Fitting a minibinder to a plant TIR domain

How does a small protein hold on to a surface that is partly oily and partly polar? The target here, a TIR domain-containing protein from the Asteraceae, presents hydrophobic side chains on helices and strands, bordered by loops that carry charges. Covering the oily parts is generally favorable, but any polar group buried along the way needs a partner to replace the water it loses.

The target sequence: MVVISEISSSTPPNYSYDVFLSFRGSDTRLGFTNHLYNALVNANIVTFLDDEEIETGLSLKPELEGAIKASRAFIIVLSQNYASSTWCLNELVLILDQCQNSNHIVIPIFYHVEPTDIRKQQSSFGEAMEEHKQKMESEADAEKRSQWAKKMDLWKKALTEVADLKGETAKGR

The starting binder, 66 residues long: MIDVLKLPKEEKYKKIKEYAKEVGGVNEIYHQPYSEEETEEERIQEDTEMAVGFVALFLEDLKKKQ

The predicted pose of the binder on its target:
């Protein structure tokens, strides 16, 4: 009986990136994230940085999904306007889903934001979610409103989850 | 590894907070309260060094445990 990870015996896992950076470009691309990217590159850490925040739909581009699946670690720069971008929120959902399905590491950076505001969707995060809610309620098609509602539930869950990561990894030492 | 990215800065943040307290596998980096004398550039430097150092230690750990 042949067993198991036939992959692991002759080929290593095929990771194209050491790190995937998730961030809100308008907040941090030219400042913090630019410095972080340069520091990663200078340390010879192969890093994916997506400069394209284009025509968002409810799904990510295949290239982006591929990059997430091909990354060993994720750094998520949570900044003031992160949740105003459905692009960022969809990335976050996929990243956290990957961590449930495989052995990845996620490093949230709370950049000028408080974890509590993210966890409870308050302050700028509450404003962003209210904006999304208003767009959903303005949708005339009941089926599309239902799809929006499901997306919003996923986004809220992801925000709560990312804000709670620290408590689950603390060893109490 | 490369000396946890050229220590000191407080022993490179106490060896990246004791390699995130001996690894939960998933960790976070707070944008910590700063001294009143830190510039924004110093804060960025500190936060990026913490993130890079943690990743570097994680990658070295992967090599040892293959």
């Amino acid at each position: 009986m042949v067993v198991i990870s036939e992959i692991s015996s002759s080929t290593p896992p095929n990771y194209s990136y050491d790190v995937f950076l998730s961030f809100r470009g308008s907040d941090t691309r030219l400042g913090f994230t630019n410095h972080l990217y340069n520091a990663l590159v200078n340390a010879n850490i192969v890093t994916f940085l997506d400069d394209e925040e284009i025509e968002t739909g409810l799904s990510l581009k295949p290239e982006l999904e591929g990059a997430i699946k091909a990354s060993r670690a994720f750094i998520i720069v949570l900044s003031q306007n992160y949740a105003s971008s459905t692009w960022c929120l969809n990335e976050l959902v996929l990243i956290l889903d990957q961590c449930q399905n495989s052995n990845h590491i996620v490093i949230p950076i709370f950049y000028h934001v408080e974890p509590t505001d993210i966890r409870k969707q308050q302050s700028s995060f509450g404003e962003a979610m209210e904006e999304h809610k208003q767009k959903m309620e303005s949708e005339a098609d009941a089926e599309k409103r239902s799809q929006w509602a499901k997306k919003m539930d996923l986004w809220k869950k992801a925000l709560t989850e990312v804000a709670d990561l620290k408590g689950e990894t603390a060893k109490g030492r | 590894m490369i000396d946890v990215l050229k220590l000191p800065k407080e022993e490179k943040y106490k060896k990246i907070k004791e390699y995130a307290k001996e690894v939960g596998g998933v960790n976070e980096i707070y944008h910590q309260p700063y001294s009143e004398e830190e510039t924004e550039e110093e804060r960025i430097q500190e936060d990026t060094e913490m993130a890079v150092g943690f990743v570097a230690l994680f990658l070295e750990d992967l090599k040892k445990k293959q």

Every structure and outcome below is a computed prediction, with no binding experiment behind it. At each step, a script makes one or more substitutions in the best design so far, and the variant is compared with that design.

1. The first substitution is E40S, in the binder's helix, where the glutamate hydrogen-bonds to the target's Y111 and H112. Is the variant expected to keep, gain or lose binding? It is likely to keep it, and the starting design stays in place. Serine makes no steady contact, but the binder shifts, and its N27, Y30 and P33 meet the target's K166, I109 and E114, respectively. These loop contacts may offset the lost hydrogen bonds.

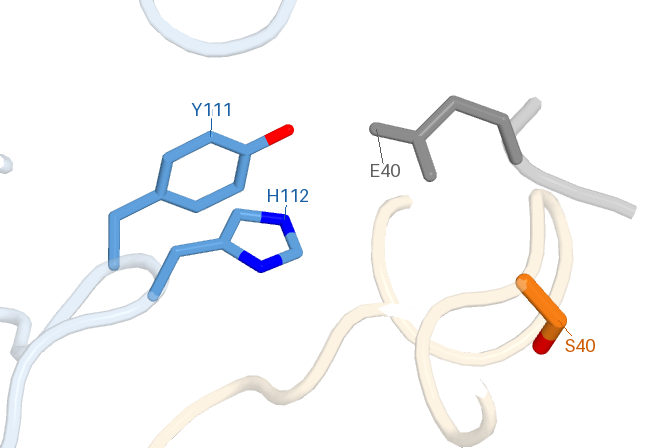
E40S beside the target's Y111 and H112, with the old side chain in gray, the new one in orange and target residues in blue. The close-ups each come from a single predicted structure, whose polar contacts are dashed; only those that persist from model to model count as bonds in the text.

2. Next come L5F, E40A and A56S together. The binder's L5 has no steady contact, E40 bonds to the target's Y111 and H112, and A56 grazes the target's I45. Does predicted binding go down? Yes, it does. The variant has no reliable placement on the target, so there are no contacts to explain the loss or to single out one substitution.

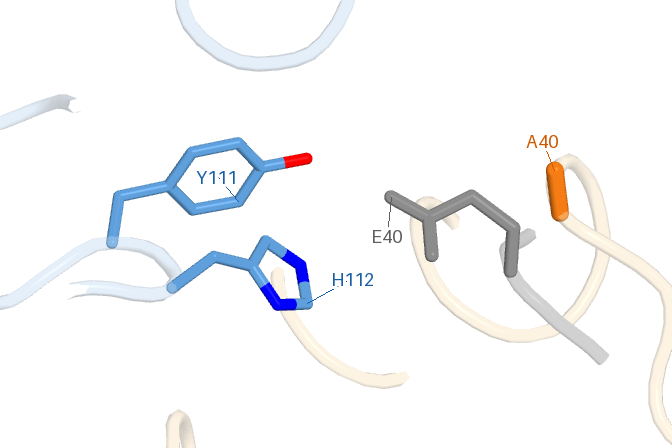
E40A, with the target's Y111 and H112.

3. L59I alters a helix leucine that rests against the target's D18, I45 and R72. Does it give better predicted affinity? No, poorer. The binder shifts, and isoleucine keeps only D18. The two side chains are isomers, but isoleucine branches closer to the backbone, which probably makes it a poorer shape for reaching all three neighbors.

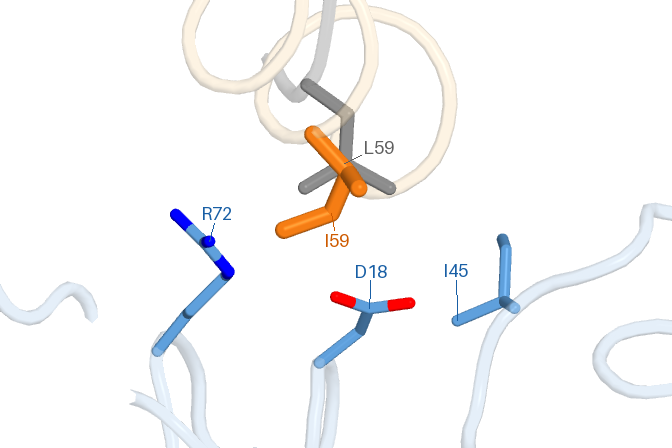
L59I near the target's D18, I45 and R72.

4. E40K reverses the charge of the glutamate that bonds to the target's Y111 and H112. Has modelled binding improved? No, it has declined, and no convincing arrangement of the complex emerges. Since serine is tolerated here, the missing glutamate is unlikely to be the whole story. Lysine's positive charge or length may be unwelcome.

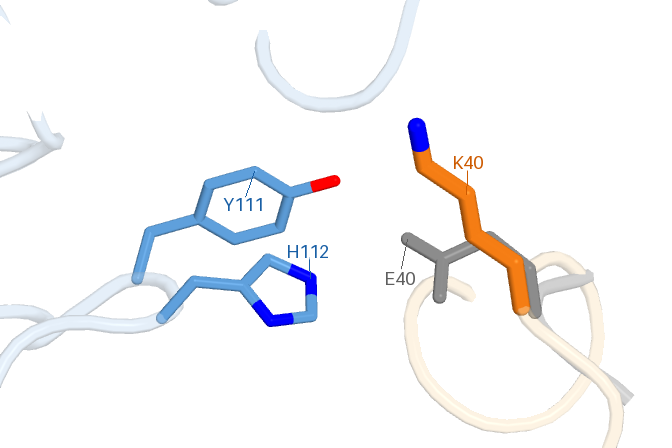
E40K, with the target's Y111 and H112.

5. V55T swaps a methyl group for a hydroxyl on a helix valine nestled among the target's V19, I45 and I75. What is the predicted consequence for engagement? Probably weaker engagement. Threonine holds only I45, and the shifted helix loses contacts with the target's H35 and its hydrogen bond to Y111. The two side chains are nearly the same shape, so the likely cost is placing a polar group among hydrocarbons.

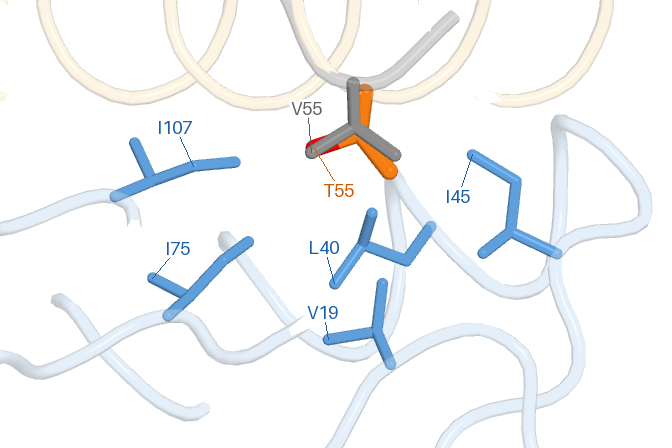
V55T among the target's V19, L40, I45, I75 and I107.

6. N27Q lengthens a loop residue that brushes the target's V106 and P108, while L59F replaces the leucine lying against the target's D18, I45 and R72. Should we expect binding to hold, rise or fall? It is likely to fall. Glutamine only skims the target's L165, and phenylalanine keeps D18 and R72 but misses I45 as the binder moves. Losing I45 echoes step 3, although either substitution could be responsible.

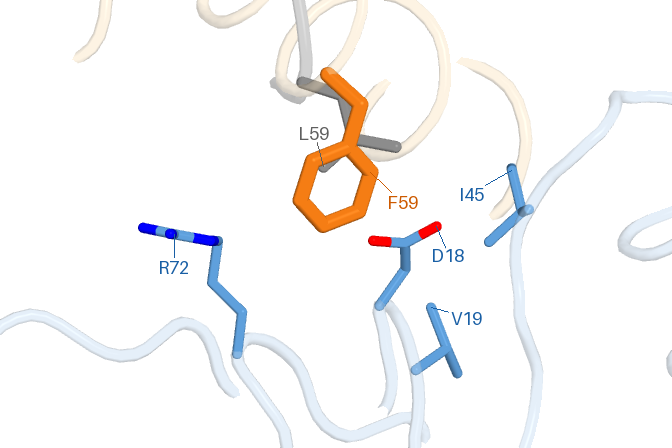
L59F near the target's D18, V19, I45 and R72.

7. A56E and L59W change neighboring turns of the helix. The alanine lightly touches the target's I45, and the leucine covers I45 along with D18 and R72. Is binding predicted to drop? Yes, and the variant finds no dependable position on the target. A charge beside an oily residue and a bulky ring in leucine's place are both plausible causes, but this step cannot separate them.

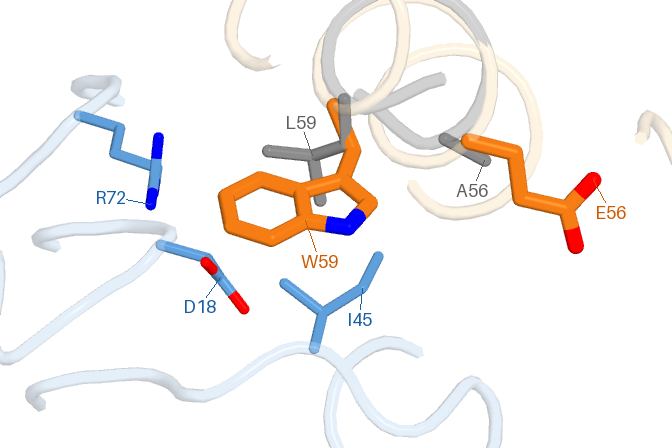
L59W and A56E, with the variant laid onto the earlier design's pose, near the target's D18, I45 and R72.

8. Now L5I accompanies V55T. The binder's L5 makes no lasting contact, whereas V55 sits against the target's V19, I45 and I75. Does the pair offer better computed affinity? No, it is poorer. I5 just reaches the target's A43, T55 touches its hydrophobic neighbors only loosely, and the displaced E40 loses both hydrogen bonds. L5I evidently does not make up for the threonine, which was unfavorable on its own.

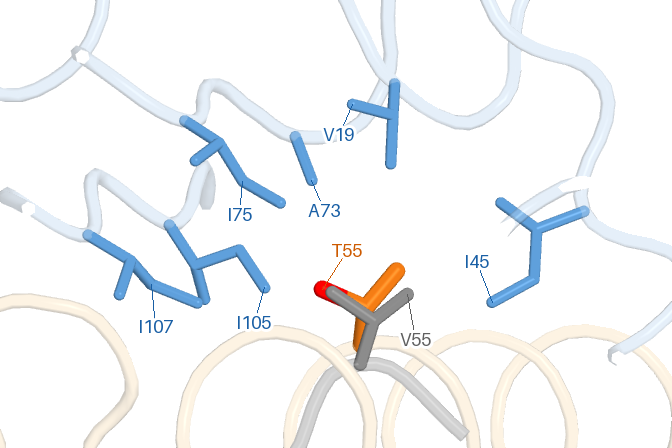
V55T among the target's V19, I45, A73, I75, I105 and I107.

9. N27F puts an aromatic ring in place of the loop asparagine that brushes the target's V106 and P108. Does predicted binding improve? Yes, and this variant becomes the best design so far. Phenylalanine settles against the target's I107, and the binder shifts. Its I29 now meets the target's I109, and its H31 forms a backbone hydrogen bond with the target's F110. The ring probably anchors the loop on the hydrophobic strand, outweighing lost helix contacts with the target's Y111 and A73.

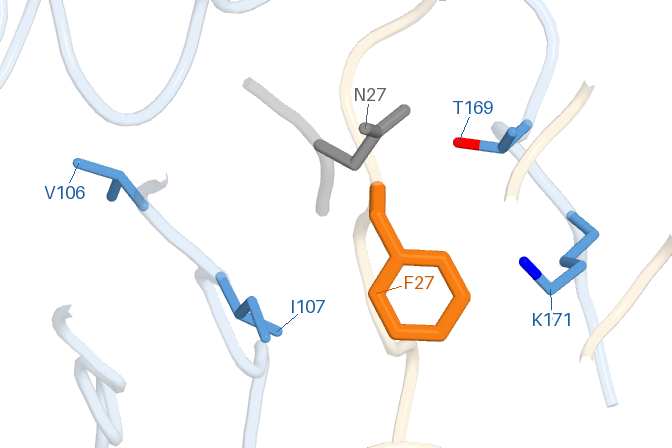
N27F near the target's V106, I107, T169 and K171.

10. Three helix substitutions arrive together: T48I, F54Y and A56M. T48 lies against the target's F32, H35 and L36, F54 covers its I105 and I107, and A56 grazes its I45. What should happen to engagement? It is predicted to strengthen, and all three are carried forward. I48 and Y54 keep the same partners, while M56 brushes the target's A43 and I45. The loop resettles, giving up some bonds at its far end while G25 and F27 gain backbone hydrogen bonds to the target's V106. Isoleucine plausibly suits its largely oily surroundings better than threonine, but the credit belongs to the trio.

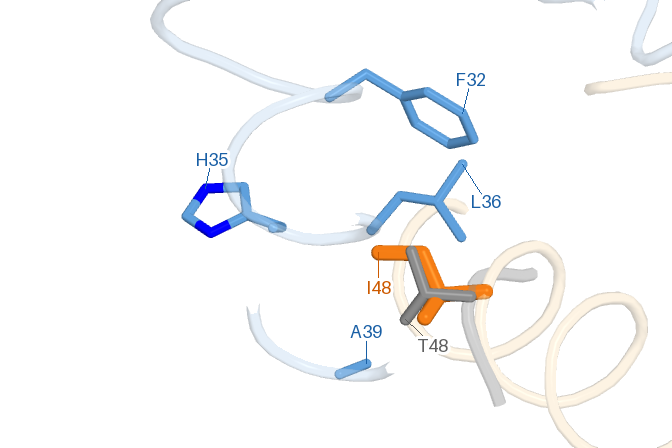
T48I against the target's F32, H35, L36 and A39.

11. E28P replaces a loop glutamate that now lies on the target's P108 and F110, and V55I enlarges the valine touching its V19 and I45. Is this variant expected to keep, gain or lose binding? It is likely to gain, and both substitutions are kept. Proline contacts the target's P108 and G167, and its backbone hydrogen-bonds to the target's A170. Isoleucine retains its neighbors and adds the target's I107. A stiffer loop and a better-filled hydrophobic patch could each contribute.

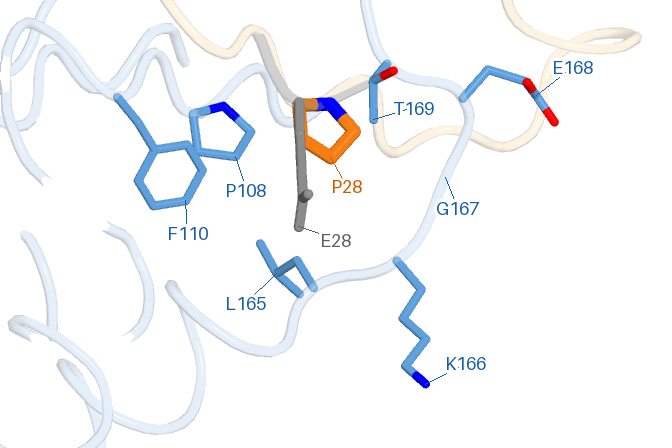
E28P beside the target's P108, F110 and the stretch from L165 to T169.

12. I48F introduces a ring where isoleucine meets the target's F32, H35 and L36. Does modelled binding go down? Yes, sharply, and the complex no longer has a trustworthy arrangement. Threonine and isoleucine both fit here, and both are compact and branch near the backbone. Phenylalanine is probably too large for the space between the binder's helix and the target's.

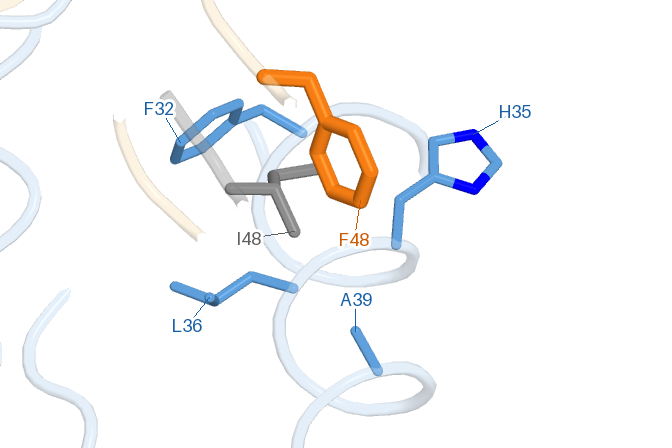
I48F against the target's F32, H35, L36 and A39.

13. This step combines K17H, E40L and D47G. K17 rests on the target's A170 and hydrogen-bonds to its backbone, E40 bonds to the target's H112, and D47 lies against the target's F32. Is predicted affinity any better? No, it is far poorer. H17 and G47 make no steady contacts, and L40 hardly reaches H112. Three points of attachment weaken at once, and glycine may also loosen the helix, so the blame cannot be divided.

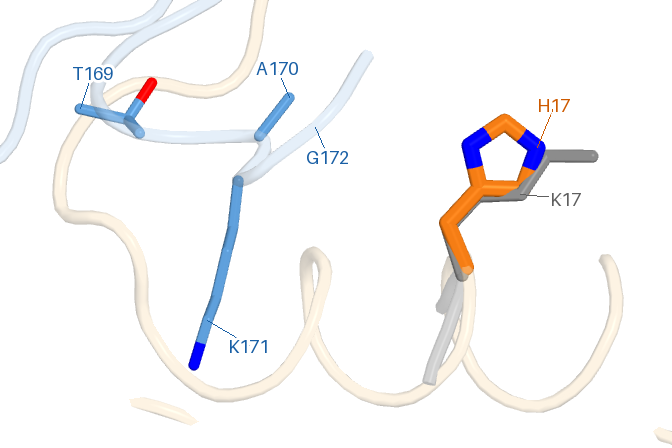
K17H near the target's T169, A170, K171 and G172.

14. Q32Y changes a binder loop residue with no steady contact, and Y54N replaces the ring covering the target's I105 and I107. Has computed binding improved? No, it has declined steeply. The new tyrosine finds no partner, and asparagine keeps only I107. The binder also loses contacts with the target's K166, E168 and A170 elsewhere. A small polar side chain is probably poor cover for two isoleucines, though Q32Y may play a part.

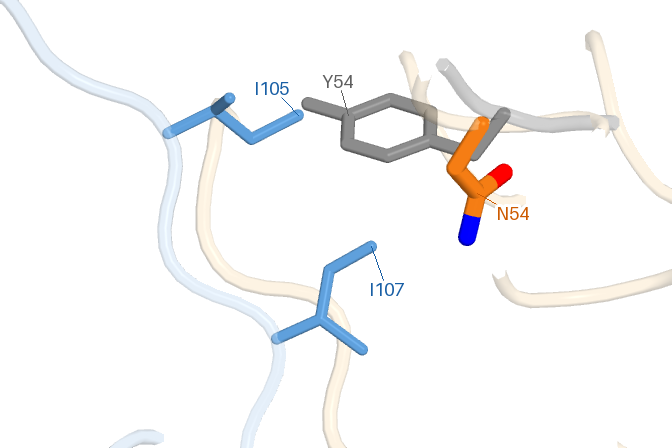
Y54N over the target's I105 and I107.

15. I29F and P33F both alter the loop. I29 contacts the target's I107, I109 and A170, with backbone hydrogen bonds to P108 and F110, while P33 grazes the target's H112. What is the expected effect on engagement? Probably much weaker engagement. F29 keeps the backbone bonds and both isoleucines but loses A170, and F33 has no steady partner. The binder's K17 and K21 also slip from their contacts. Extra bulk at 29 or the loss of proline's rigidity could be unsettling the region.

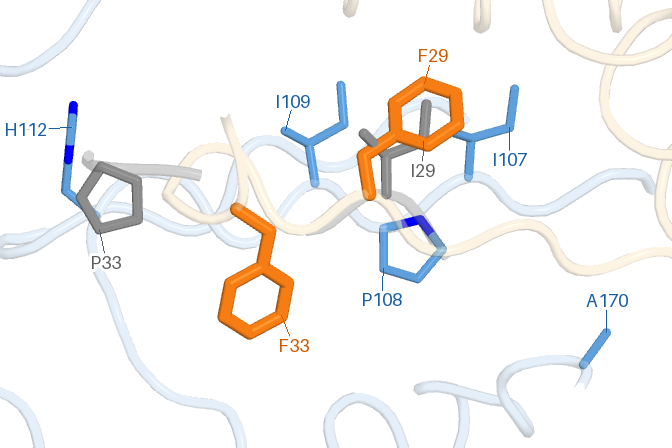
I29F and P33F, with the target's I107, P108, I109, H112 and A170.

16. I55E puts a carboxylate where isoleucine touches the target's V19, I45 and I107. Is binding likely to be kept, gained or lost? A large loss is predicted, with no credible docking position. Burying a charge without a partner is costly, and the result fits the pattern at 55: valine and isoleucine are accommodated, while threonine and glutamate are disfavored.

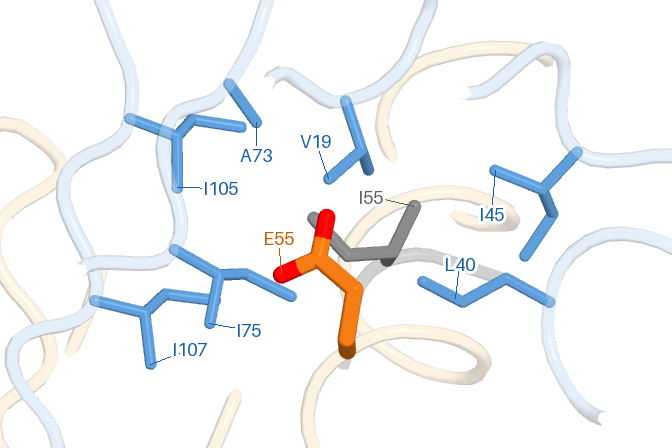
I55E among the target's V19, L40, I45, A73, I75, I105 and I107.

17. K17R exchanges one positive side chain for another, where lysine lies on the target's A170 and bonds to its backbone. Does predicted binding go down? No, it stays about level, and lysine is retained. Arginine rests against the target's E168 instead. That contact may compensate, suggesting that the particular bond to A170 is dispensable.

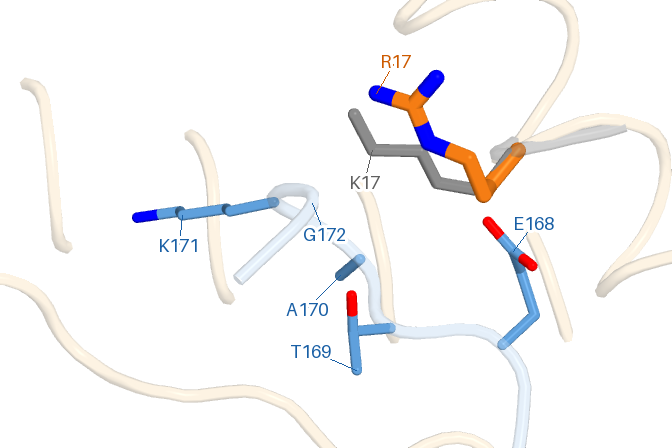
K17R beside the target's loop from E168 to G172.

18. M50F replaces a methionine resting on the target's A170, and Y54V shrinks the side chain spanning its I105 and I107. Do they give better modelled affinity? No, poorer. F50 has no steady contact, and V54 reaches only I107. The binder's loop gains some contacts but loses P28's backbone bond to A170. As in step 14, a smaller residue at 54 gives up I105, hinting that reach matters, though M50F may share the blame.

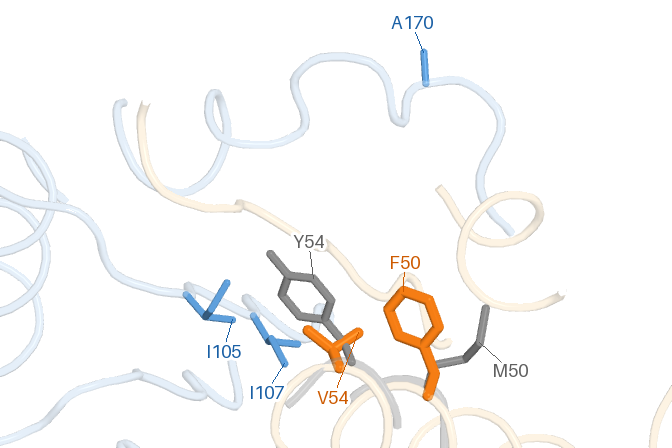
Y54V and M50F, with the target's I105, I107 and A170.

19. L62Y changes a leucine near the end of the helix that leans on the target's R72. Is binding predicted to improve? No, it is on a par, and leucine stays. Tyrosine contacts the same arginine and adds no steady partner, so this edge of the interface appears to accept either shape.

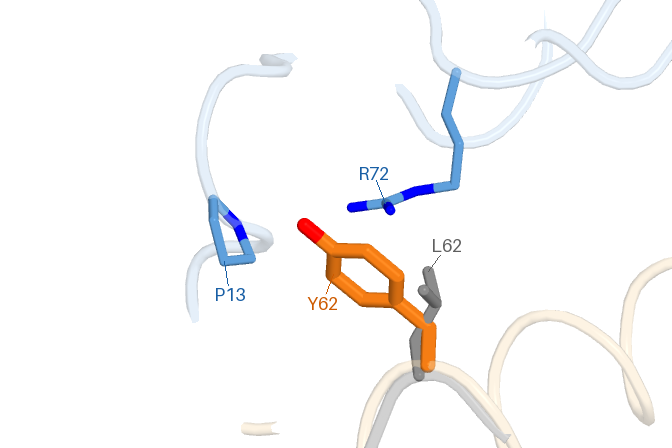
L62Y near the target's P13 and R72.

The best design overall is the one from step 11. It carries N27F, E28P, T48I, F54Y, V55I and A56M, has a confidently modelled interface, and is predicted to bind far better than the starting design.

Its sequence: MIDVLKLPKEEKYKKIKEYAKEVGGVFPIYHQPYSEEETEEERIQEDIEMAVGYIMLFLEDLKKKQ

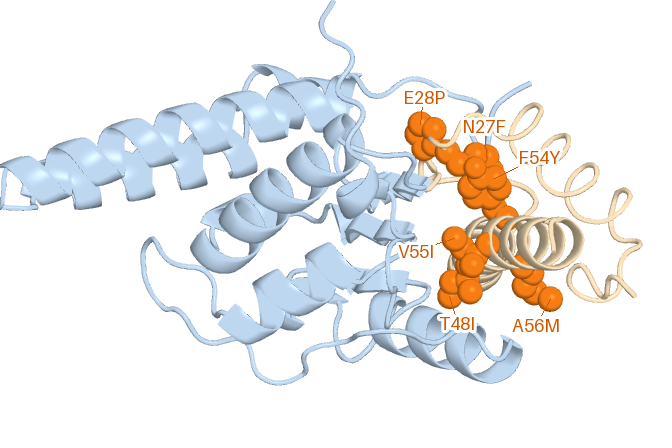
The whole final complex, with the target in pale blue, the binder in pale orange and the side chains that differ from the start as orange spheres.

What does this target want from a binder? The predictions favor a loop laid along its strand from V106 to F110, held by backbone hydrogen bonds from binder positions 25, 27, 29 and 31. Phenylalanine at 27 is the one substitution that improves predicted binding on its own, and in the final design it lies against the target's E168, T169 and A170. Proline at 28 and isoleucine at 29 complete the favored core of this loop.

On the helix, the predictions favor hydrophobic side chains of the proper size. That means compact isoleucine at 48 against the target's F32, H35 and L36, an aromatic ring at 54 across its I105 and I107, isoleucine or valine at 55 by its V19 and I45, and leucine at 59 by its D18 and I45. Some of these preferences rest on substitutions made in groups.

The edges look more forgiving, accepting arginine at 17, tyrosine at 62 and, in the starting design, serine at 40. The binder's K21 and E46 form salt bridges there with the target's E168 and K171, though neither is tested by substitution. The clearest things to avoid, by these predictions, are a polar or charged group at 55, a bulky ring at 48, lysine at 40 and isoleucine at 59.